The site on this target, a zinc/iron-chelating domain-containing protein from Pyramidobacter, sets positively charged arginines and lysines beside small nonpolar alanines and valines. A binder has to accommodate both chemistries on one largely helical surface. Every effect on binding described here, like every structure, is computed rather than measured.

Target sequence: MSSGPRRTARELPWWACGGLRFECLGCGRCCRGASGGIFMRPVEERRIAAALNLTAEQLRSRFETTRWRFPSLRETGCGRCVMNGDDGRCRVYACRPVECRTWPFWPELLESPQTWQAAAHRCPGMDSGPLWSPRRIAAVLAAHENYAEKLSREWRKEAR

Starting minibinder, 64 residues: MSKYEMLEDELLDMILDGEDLEDATPEEKQAHAIELAKKFGITEEEVKDVVSDNPAFRNMFAAN

Computed backbone of the complex, before any changes:
């Protein structure tokens, strides 16, 4: 094989040349297969509470649990998010936490074509709809990767 | 939230929901960020700092 060209696939993510297609269909399937937690910044908690006509305290007591020191939306049976309504849609779609808004461009899903394809079996909007450029995907990934730091910083301010 | 955190939240919304951003020129992207910043009392120069300090915003809003 020739010496490596100036740019090679091993220096770039596998999605870097072509981007990826995605369109959220609002189907709620990600609300049923999620694991690990659905974390909220204080501002997102307030937005969700307002959308449900609740105080933040009422939201916390009725719909939240604590995971790794941060509030998370609760799950009902089989890992279904508490906000997944009877029609299968998210009750708070317009004010979803950043984690839900960055789906499917998570580090875990973008690790390889195989991890992406495994998630696409559950999410009908993956590999469909408009093309997301590599630059936009990288921005979404960066936002997702910085989420833990933002979460910690904002909750420290709220506690004061 | 500080005024800078409010701006960051708006910039994130543009990244996640702003399909037209893909076709915008560098000048147009920066102009959008500056316009958003006005409602928080953030100067154009401060916008440059916010954008440059965060990889997500630098990738989308900085002119190359």
């Amino acid at each position: 094989m020739s010496s490596g060209p100036r740019r090679t696939a091993r220096e770039l993510p596998w999605w870097a040349c072509g981007g990826l297609r995605f369109e959220c269909l609002g189907c709620g399937r990600c609300c049923r297969g999620a694991s690990g937690g659905i974390f909220m910044r204080p501002v997102e908690e307030r937005r969700i509470a307002a959308a449900l006509n609740l105080t933040a305290e009422q939201l916390r007591s009725r719909f939240e649990t604590t995971r790794w020191r941060f509030p998370s939306l609760r799950e009902t049976g089989c890992g279904r998010c508490v906000m997944n309504g009877d029609d299968g849609r998210c009750r708070v779609y317009a004010c979803r936490p950043v984690e839900c808004r960055t789906w499917p461009f998570w580090p875990e899903l973008l690790e390889s074509p195989q991890t992406w394809q495994a998630a696409a079996h559950r999410c009908p909007g993956m590999d469909s709809g408009p093309l997301w450029s590599p630059r936009r995907i990288a921005a979404v990934l960066a936002a997702h990767e910085n989420y833990a730091e933002k979460l910690s910083r904002e909750w420290r301010k709220e506690a004061r | 939230m500080s005024k800078y955190e409010m701006l960051e939240d708006e910039l994130l919304d543009m990244i996640l929901d702003g399909e037209d951003l893909e076709d915008a020129t560098p000048e147009e992207k920066q102009a959008h960020a500056i316009e958003l910043a006005k409602k928080f009392g953030i100067t154009e120069e401060e916008v440059k700092d916010v954008v440059s300090d965060n990889p997500a915003f630098r990738n989308m809003f900085a002119a190359n």

At the outset, the binder's first helix faces target Arg41, Arg47 and Arg101, the following loop meets Ser133 and Arg136, and its fourth helix lies over Ala139. Each variant is built from and compared with the reference, the best design so far.

With I15S, the binder is much less likely to bind, by the model. Ile15, in its first helix, rests against target Ala139 and makes a backbone hydrogen bond to Arg136, whereas the serine variant cannot be placed reliably. Serine probably lacks the nonpolar bulk to seat the helix.

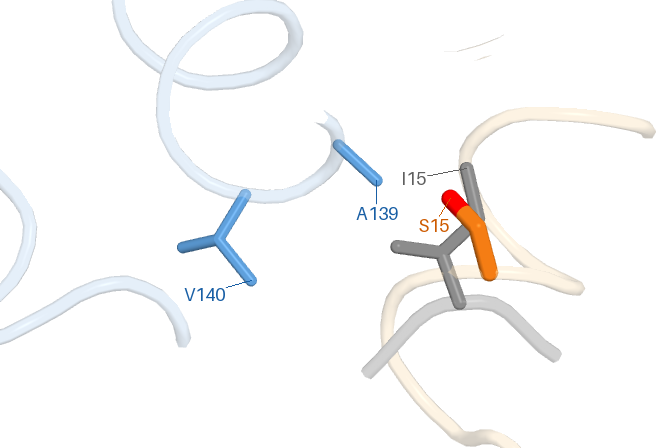
I15S beside target Ala139 and Val140, with the old side chain gray, the new one orange and target residues blue. Only one of the repeated predictions is pictured each time, with dashes for its possible hydrogen bonds; the description keeps to bonds found in a majority of the models.

The combination of E5N, D9F, N54H and N59H is predicted to be tolerated, without benefit. The binder's first helix trades salt bridges to target Arg41, Arg47 and Lys157 for packing around Val43, while its Glu8 picks up Arg41. The new histidines form hydrogen bonds with target Asn146 and Arg135. Gains and losses may cancel.

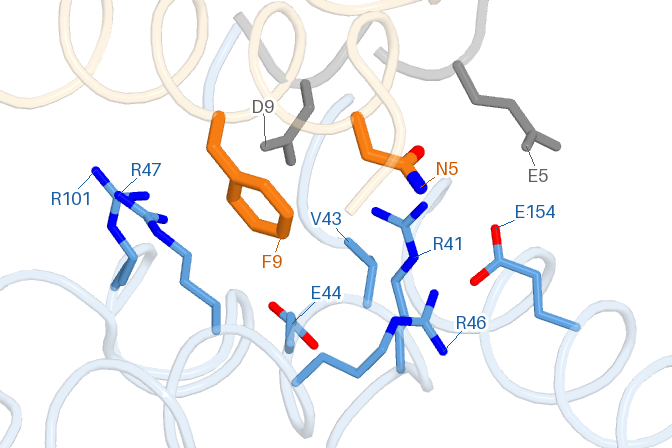
D9F and E5N near target Arg41, Val43, Arg47 and Glu154.

N59I is predicted to be highly advantageous and becomes the reference. In the binder's fourth helix, Asn59 only grazes target Arg135 and Ala138. Isoleucine lies against both and Ala139, and adds a backbone hydrogen bond to Arg135. A hydrocarbon side chain plausibly suits the alanine methyl groups better than a polar amide does.

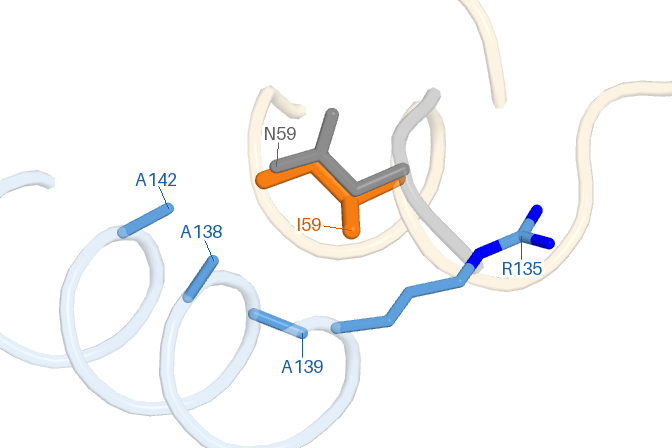
N59I with target Arg135, Ala138, Ala139 and Ala142.

Together, A24M and D49K are predicted to be helpful, and both are carried forward. Neither position, in a loop and the third helix respectively, keeps contact with the target before or after. Binder Leu21 now leans on target Arg136, suggesting an indirect effect that cannot be assigned to either mutation.

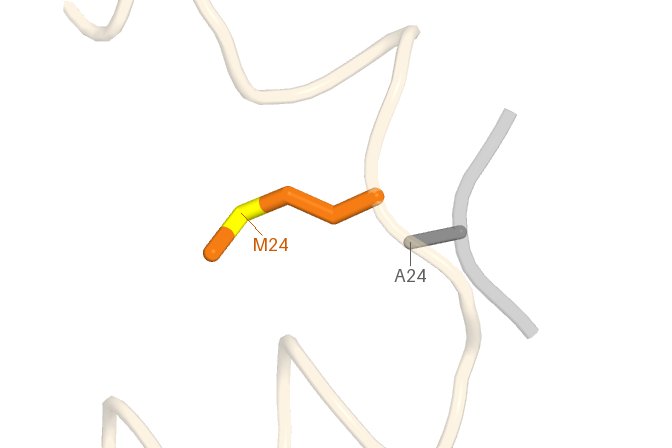
A24M, with no target residue near enough to draw.

I59A makes the design less likely to bind, by the model. Alanine still touches target Ala139 but loses isoleucine's contacts with Arg135 and Ala138, so this position appears to need reach as well as nonpolar character.

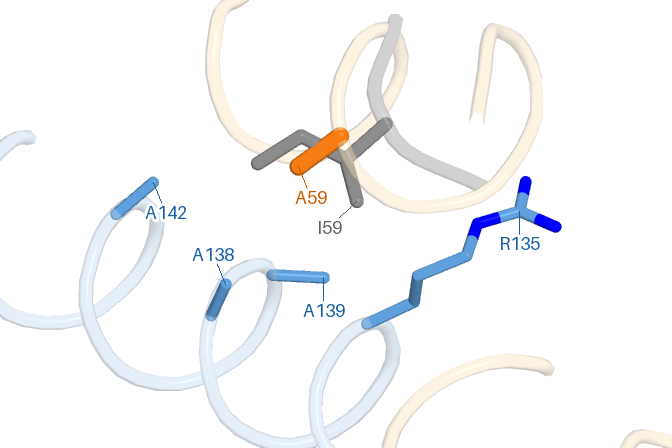
I59A opposite target Arg135, Ala138 and Ala139.

The variant carrying P26A, K29R, F57L and A63P is predicted to be advantageous and replaces the reference. Binder Arg29, like the lysine before it, sits near the similarly charged target Arg135, and the other positions make no lasting target contact. The contacts leave this gain unexplained.

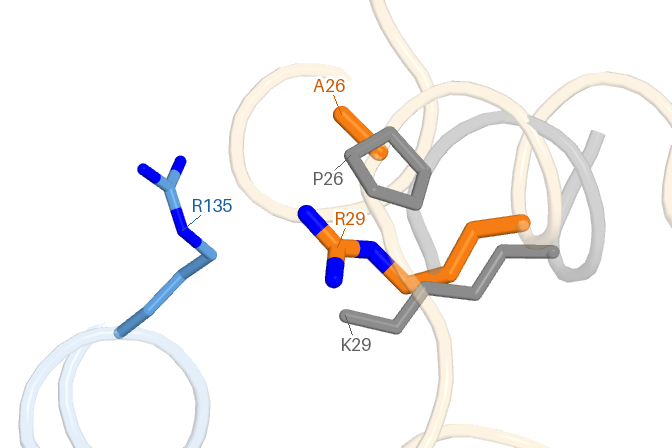
K29R and P26A, shown with target Arg135.

Combining L16W, E22Y, R29Y and A56V is predicted to be severely damaging. Binder Tyr22 touches target Arg136 but loses glutamate's salt bridge to it and its hydrogen bonds to Ser133. Binder Trp16 exchanges target Val140 for Val98 and Ala143, Tyr29 is disengaged, and Val56 keeps alanine's partners. The binder also shifts, losing the hydrogen bond from its Ile59 to target Arg135. No single mutation can be blamed.

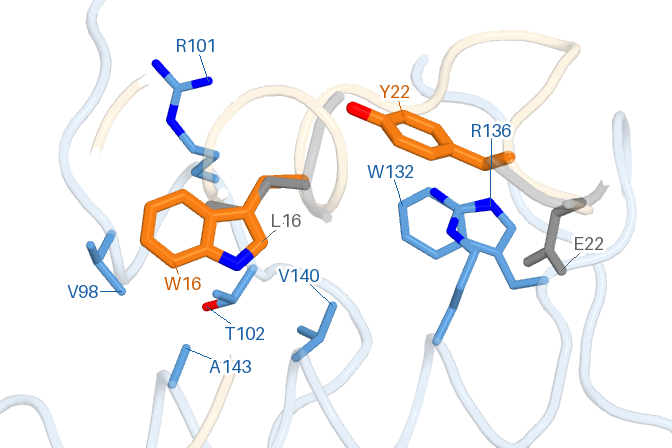
L16W and E22Y among target Val98, Arg101, Trp132 and Arg136.

For P55L, the prediction is a harmless change that leaves the reference in place. Leucine in the fourth helix settles against target Ala142, which proline only brushes, but this extra contact seems to add little.

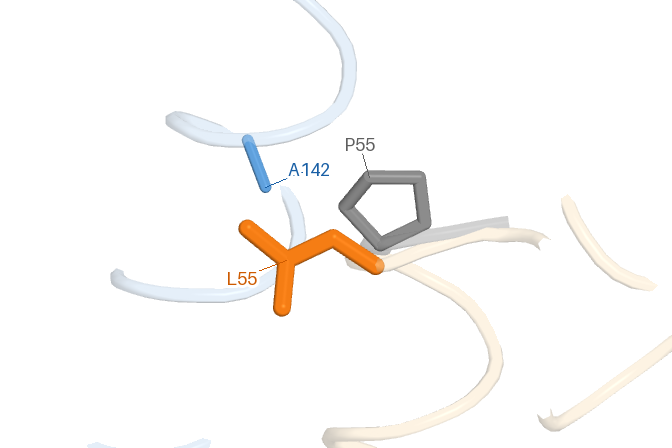
P55L next to target Ala142.

L16Y leaves the design about as likely to bind, by the model. Tyrosine keeps leucine's contact with target Arg101 and gives up Val140 for Val98, Thr102 and Ala143. This first-helix position apparently has room for a ring, with the new packing standing in for the old.

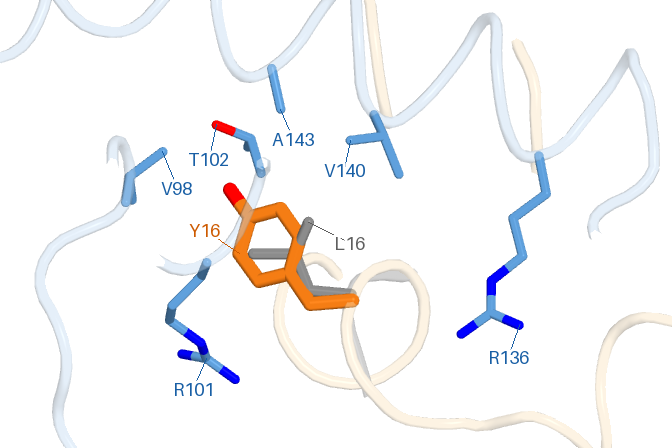
L16Y among target Val98, Arg101, Thr102, Val140 and Ala143.

I59L is predicted to be tolerated, with no gain. Leucine loses isoleucine's contacts with target Arg135 yet still covers Ala138 and Ala139, which suggests that covering these alanines matters more than where the side chain branches.

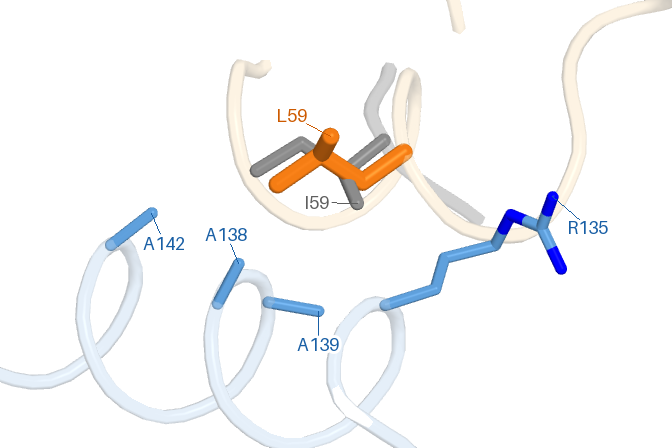
I59L facing target Arg135, Ala138 and Ala139.

Pairing P55N with I59L is predicted to be harmless. Binder Asn55 replaces proline's glancing contact at target Ala142 with a hydrogen bond to Asn146, while Leu59 again covers the alanines. The new bond may merely replace one with water, and the reference stands.

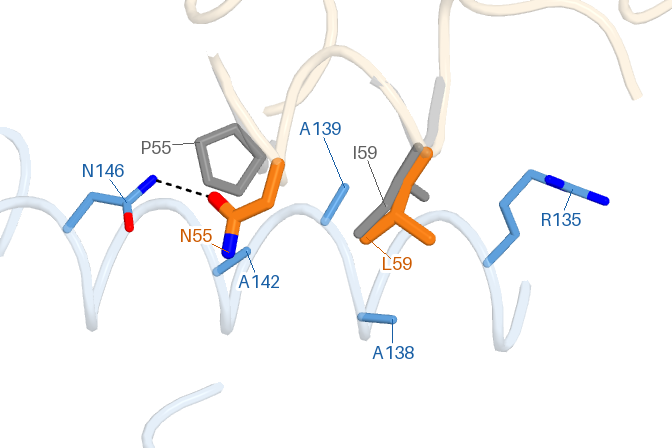
I59L and P55N with target Ala138, Ala139, Ala142 and Asn146.

The mutation E22M is predicted to be harmful. In the binder's loop, Glu22 forms a salt bridge with target Arg136 and hydrogen bonds with the side chain and backbone of Ser133. Methionine offers only packing, against target Leu131, Trp132 and Arg136, and binder Leu21 loses its hold on that arginine. Nonpolar contact seems a poor substitute for the carboxylate.

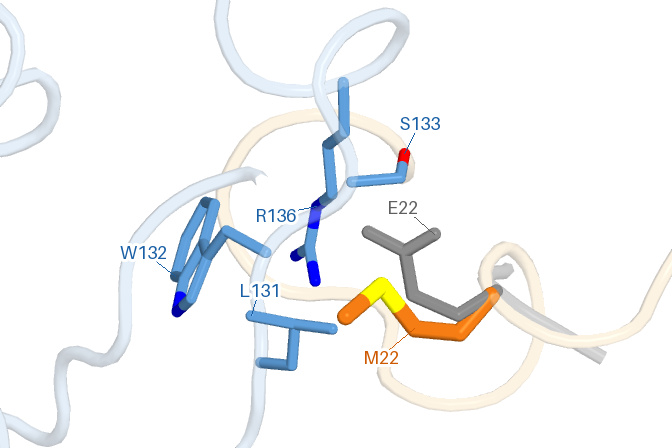
E22M beside target Leu131, Trp132, Ser133 and Arg136.

After R29K, binding is neither more nor less likely, by the model. The restored second-helix lysine avoids arginine's close approach to target Arg135, and binder Leu16 gains contact with target Val98. Arg29 stays in the reference, although it probably does not account for the earlier gain of its group.

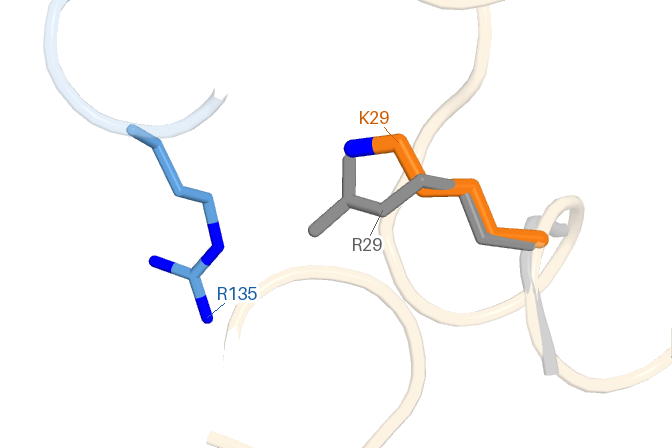
R29K near target Arg135.

L21Y is predicted to be damaging. Leucine in the binder's loop rests on target Arg136, whereas tyrosine finds no stable partner on the target. The rigid ring may fit poorly where leucine meets the arginine.

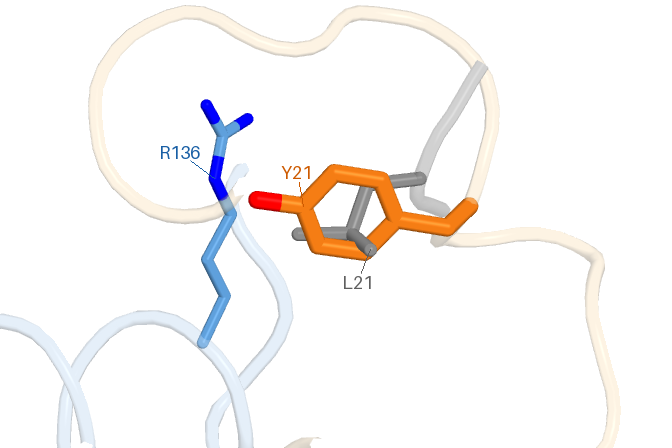
L21Y alongside target Arg136.

With M14W, G18Y, E22W and I59K, the design is far less likely to bind, by the model. Target Arg136 loses its salt bridge with binder Glu22, backbone hydrogen bonds with Gly18 and Ile15, packing with Leu21 and a faint contact with Met14. Binder Lys59 covers the alanines but no longer engages target Arg135. Disruption around Arg136 is a likely cause, though the mutations are not separated.

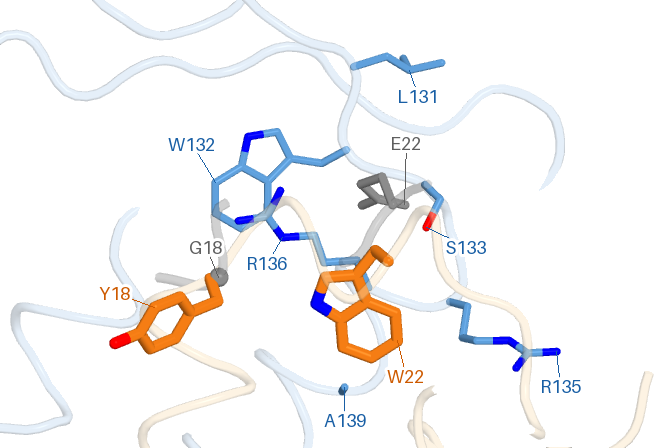
E22W and G18Y near target Trp132, Ser133, Arg135 and Arg136.

D9E plus I59L is predicted to be tolerated and is not carried forward. Binder Glu9 keeps aspartate's salt bridge to target Arg41, while Arg47 pairs with binder Asp13 instead, and binder Glu8 parts from target Lys150. Leu59 still covers its alanines. The first helix's acids appear able to share their duties.

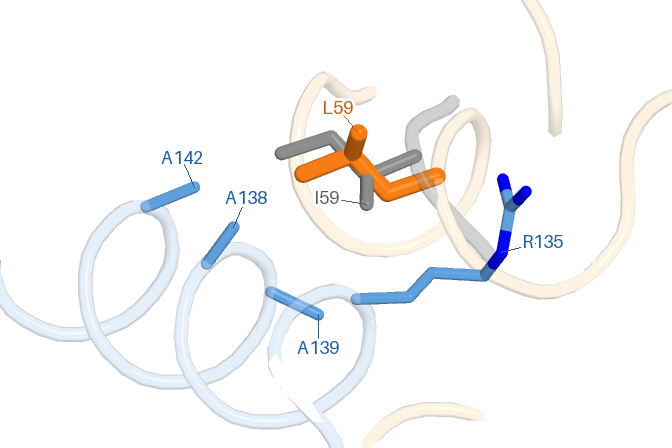
I59L against target Arg135, Ala138, Ala139 and Ala142.

The prediction for I59Y is harmless but no better. Tyrosine retains the backbone hydrogen bond to target Arg135 and the contacts with Ala138 and Ala139, while its remaining packing moves from Arg135 to Ala142. A ring seems to cover this patch as well as isoleucine does.

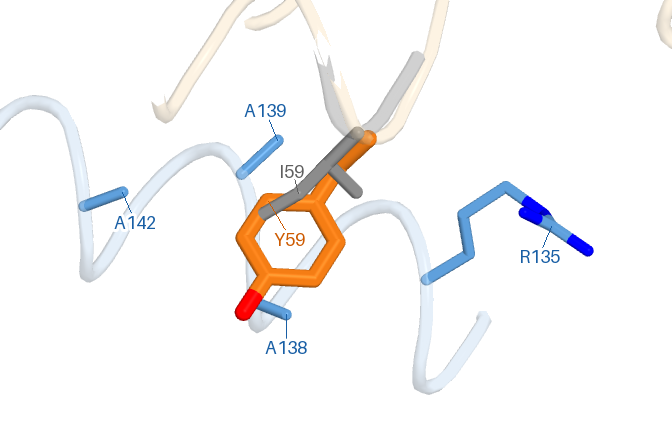
I59Y with target Arg135, Ala138, Ala139 and Ala142.

E5D, D9E, G18L and A56K are jointly predicted to be very harmful. The shorter binder Asp5 loses the salt bridge to target Lys157, and Leu18 loses glycine's backbone hydrogen bond to target Arg136. Binder Glu9 adds a bridge to target Arg101 but approaches the negative Glu44, while Lys56 brings a charge to target Ala139, Ala142 and Ala143. Binder Glu8 and Leu21 also lose their contacts. Several of these changes could contribute, although D9E was tolerated earlier.

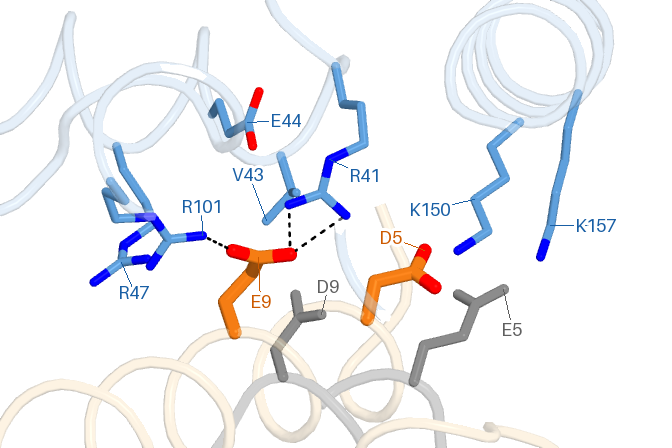
D9E and E5D among target Arg41, Glu44, Arg47, Arg101 and Lys157.

The best design carries A24M, P26A, K29R, D49K, F57L, N59I and A63P. By the model, it is much more likely to bind than the start, and its interface is predicted with confidence.

Final sequence: MSKYEMLEDELLDMILDGEDLEDMTAEERQAHAIELAKKFGITEEEVKKVVSDNPALRIMFAPN

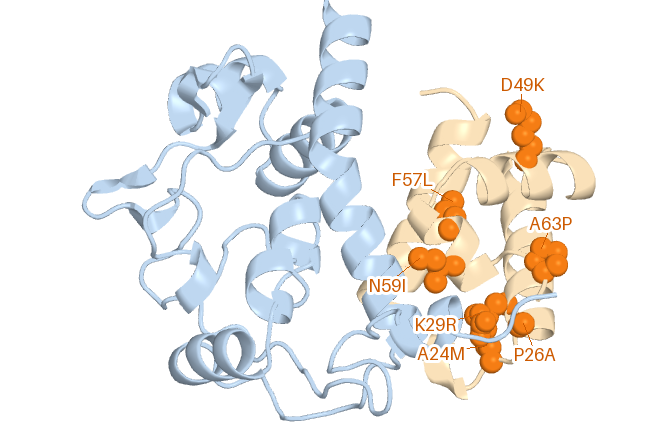
The final complex, with the target pale blue, the binder pale orange and side chains that differ from the start as orange spheres.

The predictions favor a binder that covers the target's alanine patch and surrounds its Arg136. Binder position 59 does best with a sizeable hydrophobic side chain over target Ala138 and Ala139: isoleucine, leucine or tyrosine, rather than asparagine or alanine. Binder Ile15 is strongly preferred to serine, and Ala56 and Met60 complete this face. Around target Arg136, the favored binder loop has Leu21 for packing and Glu22 for a salt bridge and hydrogen bonds to target Ser133, with Gly18 supplying a backbone bond.

Acids at binder positions 5, 8, 9, 13 and 17 meet the target's other basic residues, with some freedom in pairing, and positions 16, 29 and 55 accept certain substitutions. The predictions disfavor shrinking positions 15 or 59, placing tyrosine at 21 and removing the carboxylate at 22. Bulk at 18 and charge at 56 are also suspect, though seen only alongside other mutations.